Designing an antibody Fv against UPF0303 protein CO731_02042

The target is the UPF0303 protein CO731_02042, or possibly one domain of it, and the binder is an antibody Fv. All structures and binding effects described here come from computation, with none measured in the laboratory.

Target sequence: MAAAEDLDKIAEQEDRLVFERFDEAVAFDIGAAIRARGLSENFPIIVYIRLWDRALFYCALPGSTVNNTEWARRKINVVRTFHRSSYRMVLQKSRTDRTFPVGDALPIDDYVLAGGGFPIRVKGVGVVGAIAVSGLPERQDHEVVVAALCAHLGIPGDELALPPVSSS

Starting design: VH: QVQLVQSGAEVKKPGSSVKVSCKASGYTFTFFNMNWVRQAPGQGLEWMGEIDPESGSTYYNEKFKAKATITADKSTSTAYMELSSLRSEDTAVYYCARSDGEMRFVMAYWGQGTTVTVSS VL: DIQMTQSPSSLSASVGDRVTITCRASQDILMALNWYQQKPGKAPKLLIYYTNFLQSGVPSRFSGSGSGTDFTFTISSLQPEDIATYFCQQGYEKPWTFGGGTKVEIK

Predicted complex (target, then binder):
Amino acid sequence: MAAAEDLDKIAEQEDRLVFERFDEAVAFDIGAAIRARGLSENFPIIVYIRLWDRALFYCALPGSTVNNTEWARRKINVVRTFHRSSYRMVLQKSRTDRTFPVGDALPIDDYVLAGGGFPIRVKGVGVVGAIAVSGLPERQDHEVVVAALCAHLGIPGDELALPPVSSS
Amino acid sequence: QVQLVQSGAEVKKPGSSVKVSCKASGYTFTFFNMNWVRQAPGQGLEWMGEIDPESGSTYYNEKFKAKATITADKSTSTAYMELSSLRSEDTAVYYCARSDGEMRFVMAYWGQGTTVTVSS
Amino acid sequence: DIQMTQSPSSLSASVGDRVTITCRASQDILMALNWYQQKPGKAPKLLIYYTNFLQSGVPSRFSGSGSGTDFTFTISSLQPEDIATYFCQQGYEKPWTFGGGTKVEIK
């Protein structure tokens, strides 16, 4: 129910959150914005932005741990392999153990089914890297990234936000 | 599916010790902290401490620091808690509980509990 | 240590009733509050984490709200299988601490 609505919106997010270009300055601006929000709202997160061949931005906020850095790395590997946000993969695979099926032949130490990783897609090029947040509930990790991408690209955040979580 | 299977009930005399085991399966053992939680008869829940099974690093609730020793064996995916110098007030059910990977304060999955009874 | 005060300590309600349990923290814990259900003779079961997120497989009649020091757990329509003791737990600062519990019974 909620998963199906989230999957539909995530597909829209991934289709629309596309850059004309992506470089070190863009990564810094997005990363710095997430850091500023995290400090203001006391998010115990890390932010990790990279191209496939190198890291472009990393910051750790108070309350985060080495565990968050490892999970961010694994989320980025999911994005690299599937060219989909890691939360989309969580919802599609629907597994409680946070691992991919054995048939996918992915090294267990390098991958995790957890939301918060998102593809950096460049128009005319494809997926060139990933951004990840780790330290909040996975749906919120995902939404922190999406909100920052919306703000950077000038898309109203409410157009691409996931549907509100119903109390019923 | 995630499973935490604890060792069986123990009846112990005051002054002795007991080692409770918690065998994990259905997930990557080193991804998640293991917690120990106690519940005395008719009482609420008390967090005793945790272990990061990757590093062996522990953190104890100060109330239990002199009483409990928490360890893990990653080759068998098993966490342990040893209680020393048992007294009648140590009579309780002891649970292991696996944390969430990102939010280590969330105890997402629980073992069935191990009853430890301390009587003369 | 952060003290968690849970009320009421027990309640009775009819099937279909809306049930509300509150939990107050001795200091600001932001959103770091979880809710557990414990049936007699069973281990606790996580229902809600980080104030208002439902654990997988938990029925939508369970919900949570609040922030800071004051938190609320709600069962929108009490069912017979909801007879249990409910505990809140803060995750802001170690040691993690639990509320005293609320025993829910059917009239």
């Amino acid at each position: 129910m909620a998963a199906a609505e989230d999957l539909d919106k995530i597909a829209e997010q991934e289709d629309r959150l596309v850059f004309e270009r992506f470089d070190e300055a863009v990564a810094f601006d997005i990363g710095a914005a997430i850091r500023a929000r995290g400090l203001s709202e006391n998010f115990p997160i890390i932010v990790y932005i990279r191209l496939w061949d190198r890291a472009l931005f990393y910051c750790a906020l108070p309350g985060s741990t080495v565990n968050n850095t490892e999970w961010a790395r694994r989320k980025i590997n999911v994005v690299r392999t599937f060219h989909r946000s890691s939360y989309r993969m969580v919802l599609q695979k629907s597994r409680t153990d946070r691992t991919f099926p054995v048939g996918d032949a992915l090294p267990i130490d390098d991958y995790v089914l957890a939301g918060g990783g998102f593809p950096i897609r460049v128009k005319g090029v494809g997926v060139v890297g990933a951004i990840a947040v780790s330290g909040l509930p996975e749906r919120q990790d995902h939404e922190v990234v999406v909100a920052a991408l919306c703000a950077h690209l000038g898309i109203p955040g409410d157009e691409l936000a996931l549907p509100p979580v119903s109390s019923s | 599916q995630v499973q935490l299977v604890q060792s069986g009930a123990e009846v112990k005399k005051p002054g002795s010790s007991v080692k409770v085991s918690c065998k994990a399966s259905g997930y990557t053992f080193t991804f998640f902290n293991m917690n120990w939680v106690r519940q005395a008869p008719g009482q609420g829940l008390e967090w005793m401490g945790e272990i990061d099974p990757e590093s062996g690093s522990t953190y104890y609730n100060e109330k239990f620091k002199a009483k409990a020793t928490i360890t893990a064996d990653k080759s068998t995916s098993t966490a342990y808690m040893e209680l020393s110098s048992l007294r009648s007030e140590d009579t309780a059910v002891y649970y292991c509980a696996r944390s969430d990977g990102e939010m280590r304060f969330v105890m997402a999955y629980w073992g069935q509990g191990t009853t430890v009874t301390v009587s003369s | 240590d952060i003290q968690m005060t849970q009320s009421p300590s027990s309640l009775s309600a009819s099937v279909g009733d809306r049930v509300t349990i509150t939990c107050r923290a001795s200091q600001d814990i932001l959103m770091a509050l979880n809710w557990y259900q414990q049936k007699p003779g069973k281990a606790p079961k996580l229902l809600i984490y980080y104030t208002n997120f439902l654990q997988s497989g938990v029925p939508s009649r369970f919900s949570g709200s609040g922030s800071g020091t004051d938190f609320t757990f709600t069962i929108s329509s009490l069912q017979p299988e909801d007879i249990a003791t409910y505990f809140c737990q803060q995750g802001y600062e170690k040691p993690w601490t639990f509320g005293g519990g609320t025993k829910v019974e059917i009239k």

Residues are numbered sequentially along each chain. In the starting design, heavy-chain Phe31 and Phe32 of CDR-H1 rest against target Trp71, with heavy-chain Thr28 on target Ile108. From CDR-H3, heavy-chain Glu102 forms a salt bridge with target Lys75, while heavy-chain Gly101 and Arg104 hydrogen-bond to target Asn67. Heavy-chain Met103 and light-chain Tyr49 and Phe53 gather around target Pro137. Each mutant is made from the running best and compared with it.

1. The first edit is heavy-chain glutamate 102 to aspartate. Besides pairing with target Lys75, the glutamate lies against Trp71 and hydrogen-bonds to Ser134, close to the like-charged Asp141. Predicted affinity decreases, and no reliable pose emerges. Aspartate keeps the charge but is a methylene shorter, so it probably fits these partners less well.

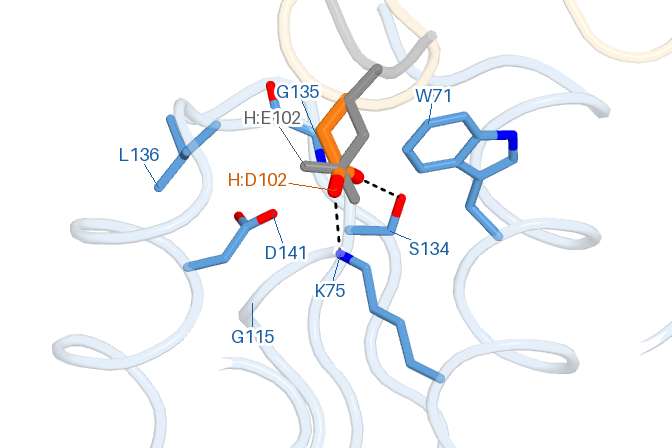
Heavy-chain glutamate 102 to aspartate near target Trp71, Lys75 and Ser134, with the old side chain gray, the new one orange and target residues blue. Throughout, dashed lines are the polar contacts of just the one model drawn; the text counts only contacts that most of the models share.

2. Next comes heavy-chain arginine 104 to histidine. The arginine leans on target Asn67 and hydrogen-bonds to it. The modelled interface improves greatly, making this mutant the running best. Histidine settles against target Thr65, and new hydrogen bonds join heavy-chain Asn33 to target Asn67 and the heavy-chain Phe31 backbone to target Trp71. The compact ring may let CDR-H1 seat more closely.

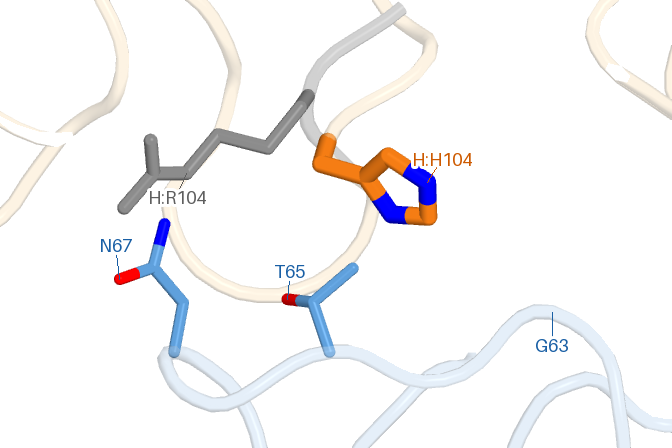
Heavy-chain arginine 104 to histidine, with target Gly63, Thr65 and Asn67.

3. Heavy-chain methionine 103 to glutamate alters a residue lying on target Leu136 and Pro137. The predicted loss is large, and the complex cannot be placed with confidence. A carboxylate would likely give up its water here without finding a compensating partner on these nonpolar side chains.

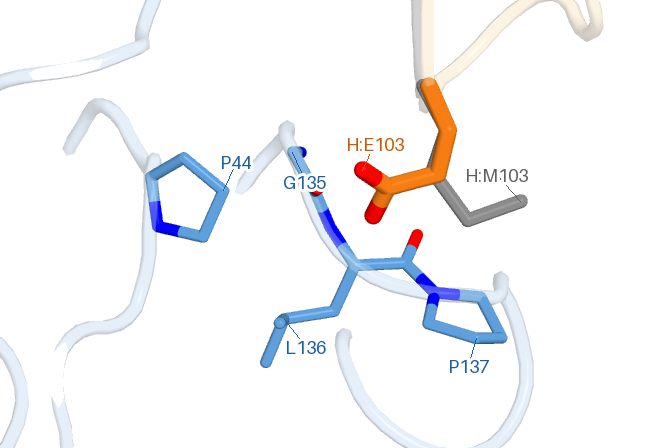
Heavy-chain methionine 103 to glutamate, with target Pro44, Leu136 and Pro137.

4. Heavy-chain histidine 104 to glycine removes the ring that meets target Thr65. The modelled interface deteriorates. Glycine makes no lasting contact, and the hydrogen bonds from heavy-chain Phe31 and Asn33 disappear, although Phe31 picks up target Ile108. The histidine therefore seems to provide support of its own, beyond being smaller than arginine.

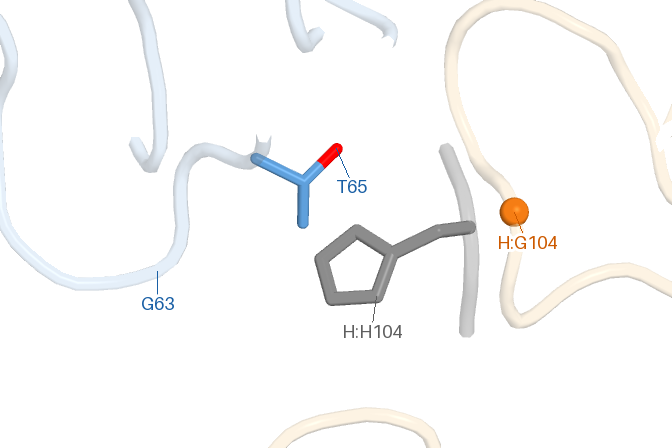
Heavy-chain histidine 104 to glycine, with target Gly63 and Thr65.

5. This mutant changes heavy-chain glutamate 102 to methionine. In the running best, the glutamate contacts target Trp71, Lys75 and Ser134, and also hydrogen-bonds to the Gly135 backbone and, through its own backbone, to Asn68. Predicted affinity decreases sharply, with no dependable pose. Methionine offers length but no carboxylate, suggesting that the salt bridge and side-chain hydrogen bonds outweigh any repulsion from target Asp141.

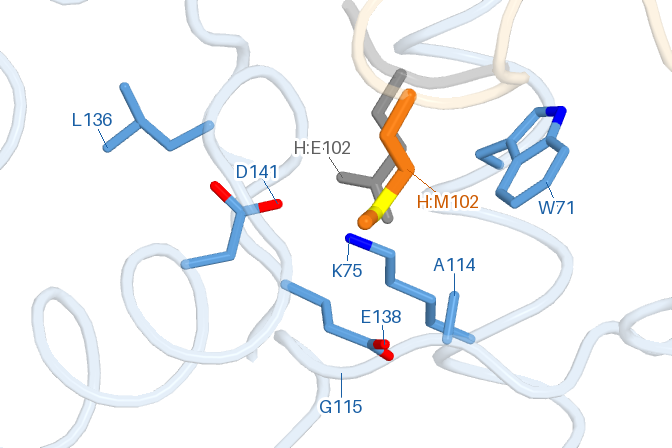
Heavy-chain glutamate 102 to methionine, with target Trp71, Lys75 and Asp141.

6. Heavy-chain asparagine 33 to tyrosine replaces a hydrogen-bond partner of target Asn67. A large predicted loss follows, and the binding arrangement becomes uncertain. The long, rigid side chain probably cannot reproduce the small amide's bond and may crowd the site.

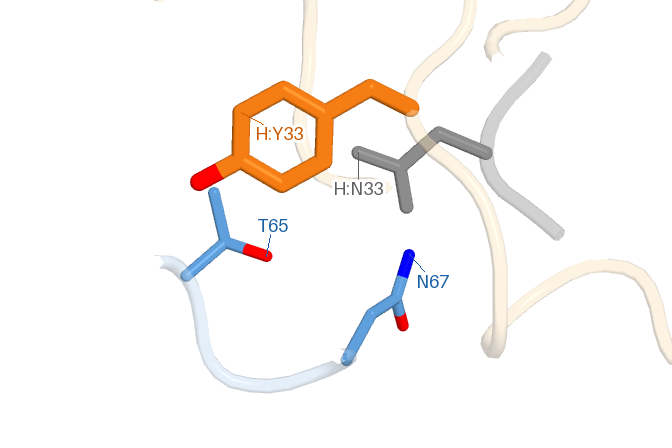
Heavy-chain asparagine 33 to tyrosine, with target Thr65 and Asn67.

7. In CDR-L2, the edit is light-chain tyrosine 50 to leucine. The tyrosine covers target Leu136 and Pro137. The modelled interface deteriorates markedly. Leucine keeps target Leu136 but trades Pro137 for Pro44. Heavy-chain Phe31 and Asn33 lose their hydrogen bonds, while other contacts appear, including light-chain Met31 with target Asn42. Aromatic rings stack well on proline, and losing that fit may shift the whole Fv.

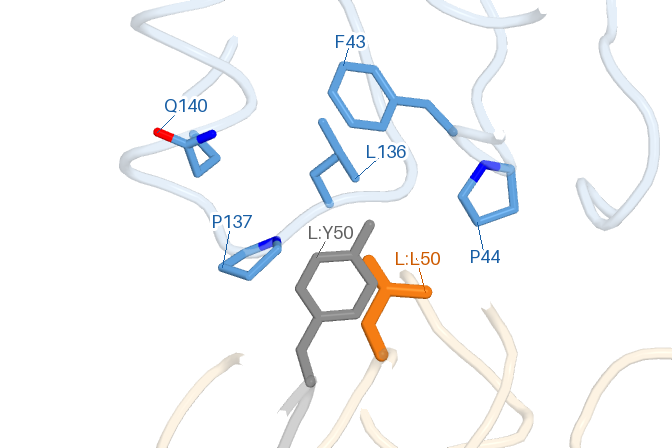
Light-chain tyrosine 50 to leucine, with target Pro44, Leu136 and Pro137.

8. Now consider heavy-chain phenylalanine 31 to aspartate. The phenylalanine nestles among target Trp71, Arg74, Asp109 and Val112, its backbone bonded to Trp71. Predicted affinity decreases steeply. Aspartate only grazes target Arg74, and heavy-chain Asn33 loses its bond to target Asn67. A nearby positive charge apparently cannot make up for the missing ring surface.

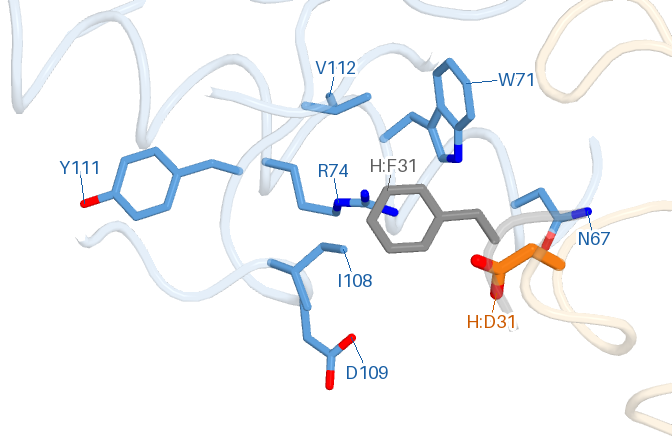
Heavy-chain phenylalanine 31 to aspartate, with target Trp71, Arg74, Asp109 and Val112.

9. Light-chain tyrosine 50 to isoleucine returns to the ring over target Leu136 and Pro137. The result is a large predicted loss, without a trustworthy pose. Taken with the leucine mutant, this suggests that hydrophobicity alone is insufficient and that tyrosine's flat shape or reach matters.

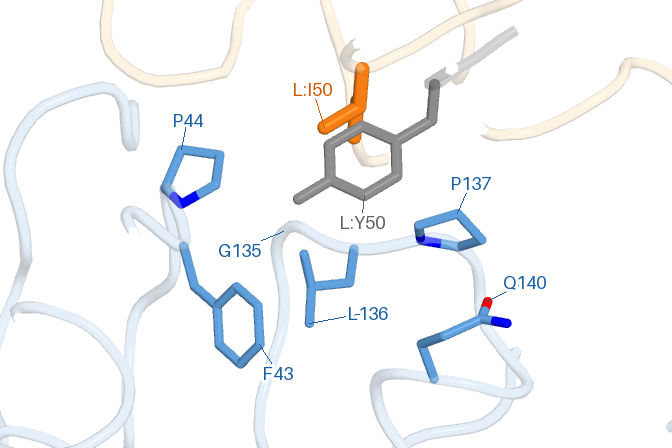
Light-chain tyrosine 50 to isoleucine, with target Pro44, Leu136 and Pro137.

10. Heavy-chain glutamate 102 to aspartate is tried again, now with heavy-chain His104 present. The glutamate engages target Asn68, Trp71, Lys75, Ser134 and Gly135. The modelled interface deteriorates. Aspartate retains the salt bridge and the bonds to target Ser134 and Gly135, but loses contact with Trp71 and the backbone bond to Asn68. Glutamate's extra length seems to let it serve both sides of the site at once.

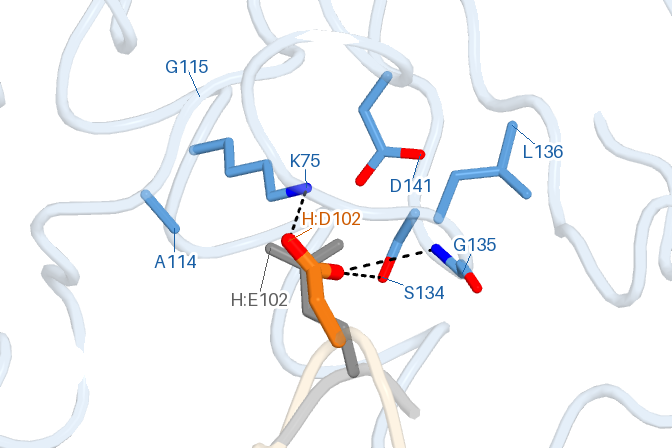
Heavy-chain glutamate 102 to aspartate, with target Lys75, Ser134, Gly135 and Asp141.

11. Heavy-chain glycine 101 to asparagine adds a side chain where the running best only brushes target Asn67 and Trp71. Predicted affinity decreases greatly, and no convincing pose is found. Such light contacts do not explain the result. The loop may need glycine's small size or its unusual backbone freedom.

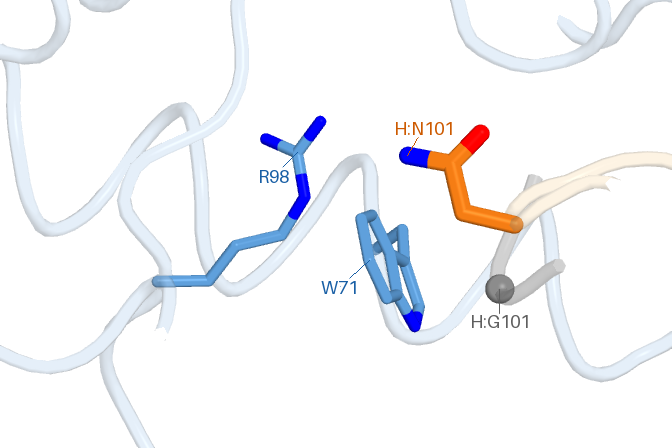
Heavy-chain glycine 101 to asparagine, with target Trp71 and Arg98.

12. In CDR-H2, heavy-chain aspartate 52 to asparagine neutralizes a residue in glancing contact with target Val66 and Asn67. There is a predicted gain, and the edit joins the running best. The contacts remain just as faint and offer no explanation. Possibly a neutral amide is easier than a charge to shield partly from water.

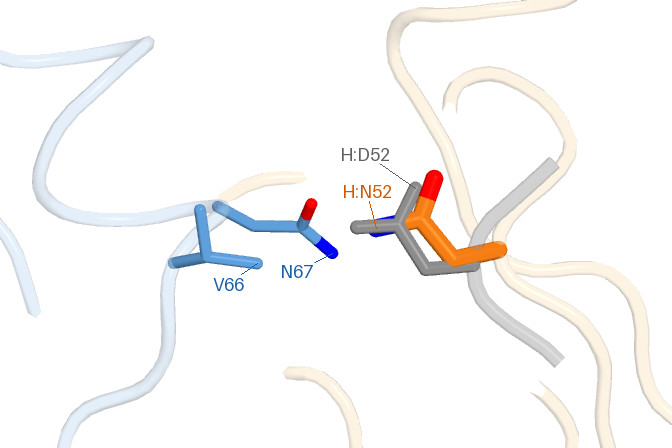
Heavy-chain aspartate 52 to asparagine, with target Val66 and Asn67.

13. Heavy-chain asparagine 33 to phenylalanine again replaces the amide bonded to target Asn67. Predicted affinity decreases. The ring rests against Asn67 without a hydrogen bond, and light-chain Phe53 gains contact with target Gln140. As with tyrosine, aromatic bulk appears a poor substitute for a small polar partner.

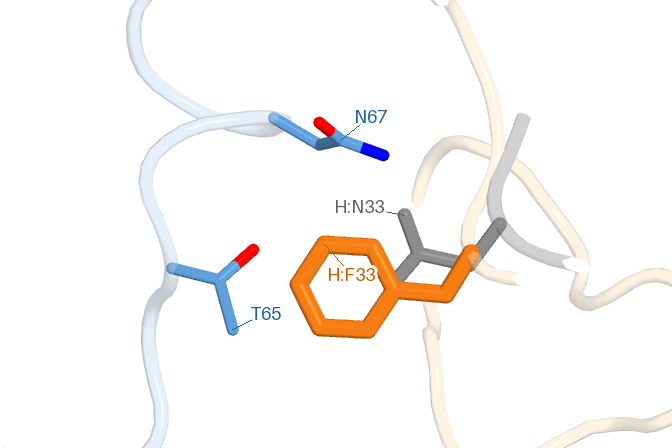
Heavy-chain asparagine 33 to phenylalanine, with target Thr65 and Asn67.

14. Heavy-chain threonine 28 to isoleucine changes a residue that now just skims target Thr99, Ile108 and Asp109. The modelled interface improves, and this mutant becomes the running best. Isoleucine fits against target Thr99 and Ile108. It keeps threonine's branched shape while adding nonpolar surface, which probably fills a loose edge of the interface.

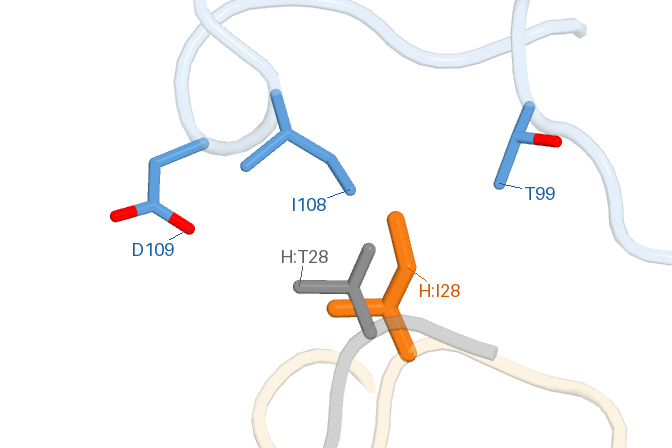
Heavy-chain threonine 28 to isoleucine, with target Thr99, Ile108 and Asp109.

15. Heavy-chain phenylalanine 31 to asparagine puts a neutral amide in place of the ring among target Trp71, Arg74, Asp109 and Val112. The predicted loss is large, leaving no well-defined pose. Since aspartate and asparagine both fare badly, the likely cause is lost ring packing more than charge.

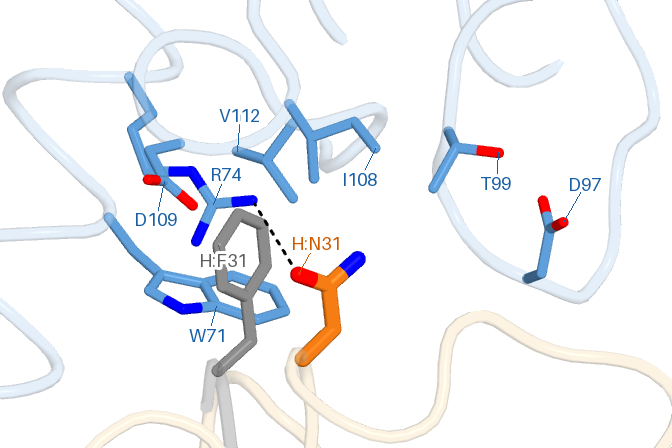
Heavy-chain phenylalanine 31 to asparagine, with target Trp71, Arg74, Asp109 and Val112.

16. Heavy-chain methionine 103 to tyrosine introduces a ring where methionine meets target Leu136 and Pro137. The modelled interface deteriorates severely, and the pose is unresolved. Alongside the glutamate mutant, this suggests a space suited to a slim, flexible, nonpolar side chain.

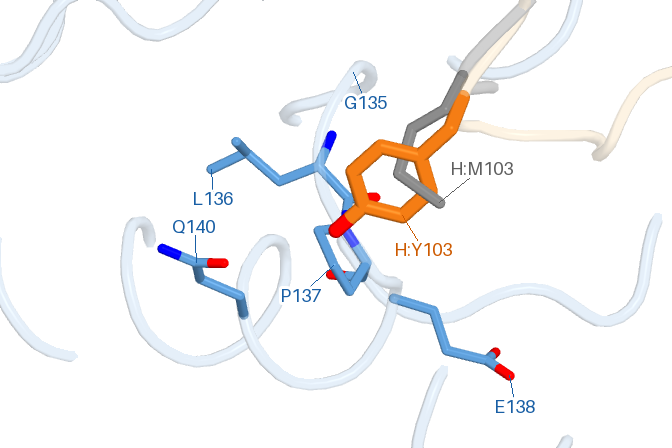
Heavy-chain methionine 103 to tyrosine, laid onto the earlier design's pose, with target Leu136 and Pro137.

The best design overall carries three heavy-chain edits: arginine 104 to histidine, aspartate 52 to asparagine and threonine 28 to isoleucine. Its interface is modelled with confidence, and its predicted gain over the start is large.

Final design: VH: QVQLVQSGAEVKKPGSSVKVSCKASGYIFTFFNMNWVRQAPGQGLEWMGEINPESGSTYYNEKFKAKATITADKSTSTAYMELSSLRSEDTAVYYCARSDGEMHFVMAYWGQGTTVTVSS VL: DIQMTQSPSSLSASVGDRVTITCRASQDILMALNWYQQKPGKAPKLLIYYTNFLQSGVPSRFSGSGSGTDFTFTISSLQPEDIATYFCQQGYEKPWTFGGGTKVEIK

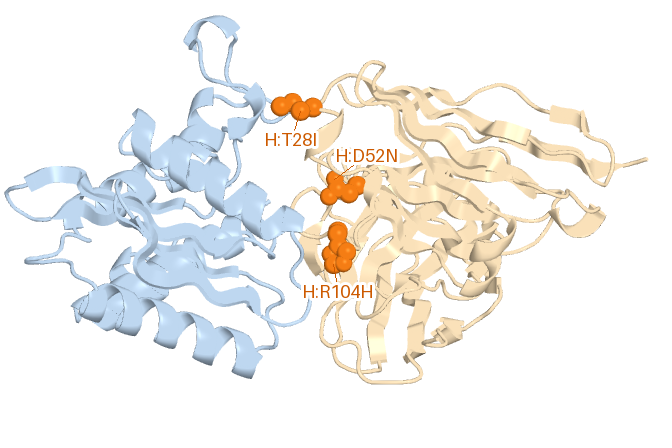
The whole final complex, with the target pale blue, the binder pale orange and side chains that differ from the start as orange spheres.

What does this target want from a binder? Around target Trp71 and Lys75, the predictions favor an aromatic ring at heavy-chain 31 and a full-length glutamate at heavy-chain 102, next to glycine at 101. Over target Leu136 and Pro137, they favor flexible methionine at heavy-chain 103 and flat tyrosine at light-chain 50. Near target Thr65 to Asn67, they favor histidine at heavy-chain 104 and small neutral amides at heavy-chain 33 and 52. Target Thr99 and Ile108 suit a branched nonpolar residue at heavy-chain 28.

The predictions argue against shortening or neutralizing heavy-chain Glu102, making heavy-chain 31 small and polar, or swapping light-chain Tyr50 for a branched aliphatic residue. They also disfavor rings at heavy-chain 33 and 103, a negative charge at 103, asparagine at 101, and arginine or glycine at 104.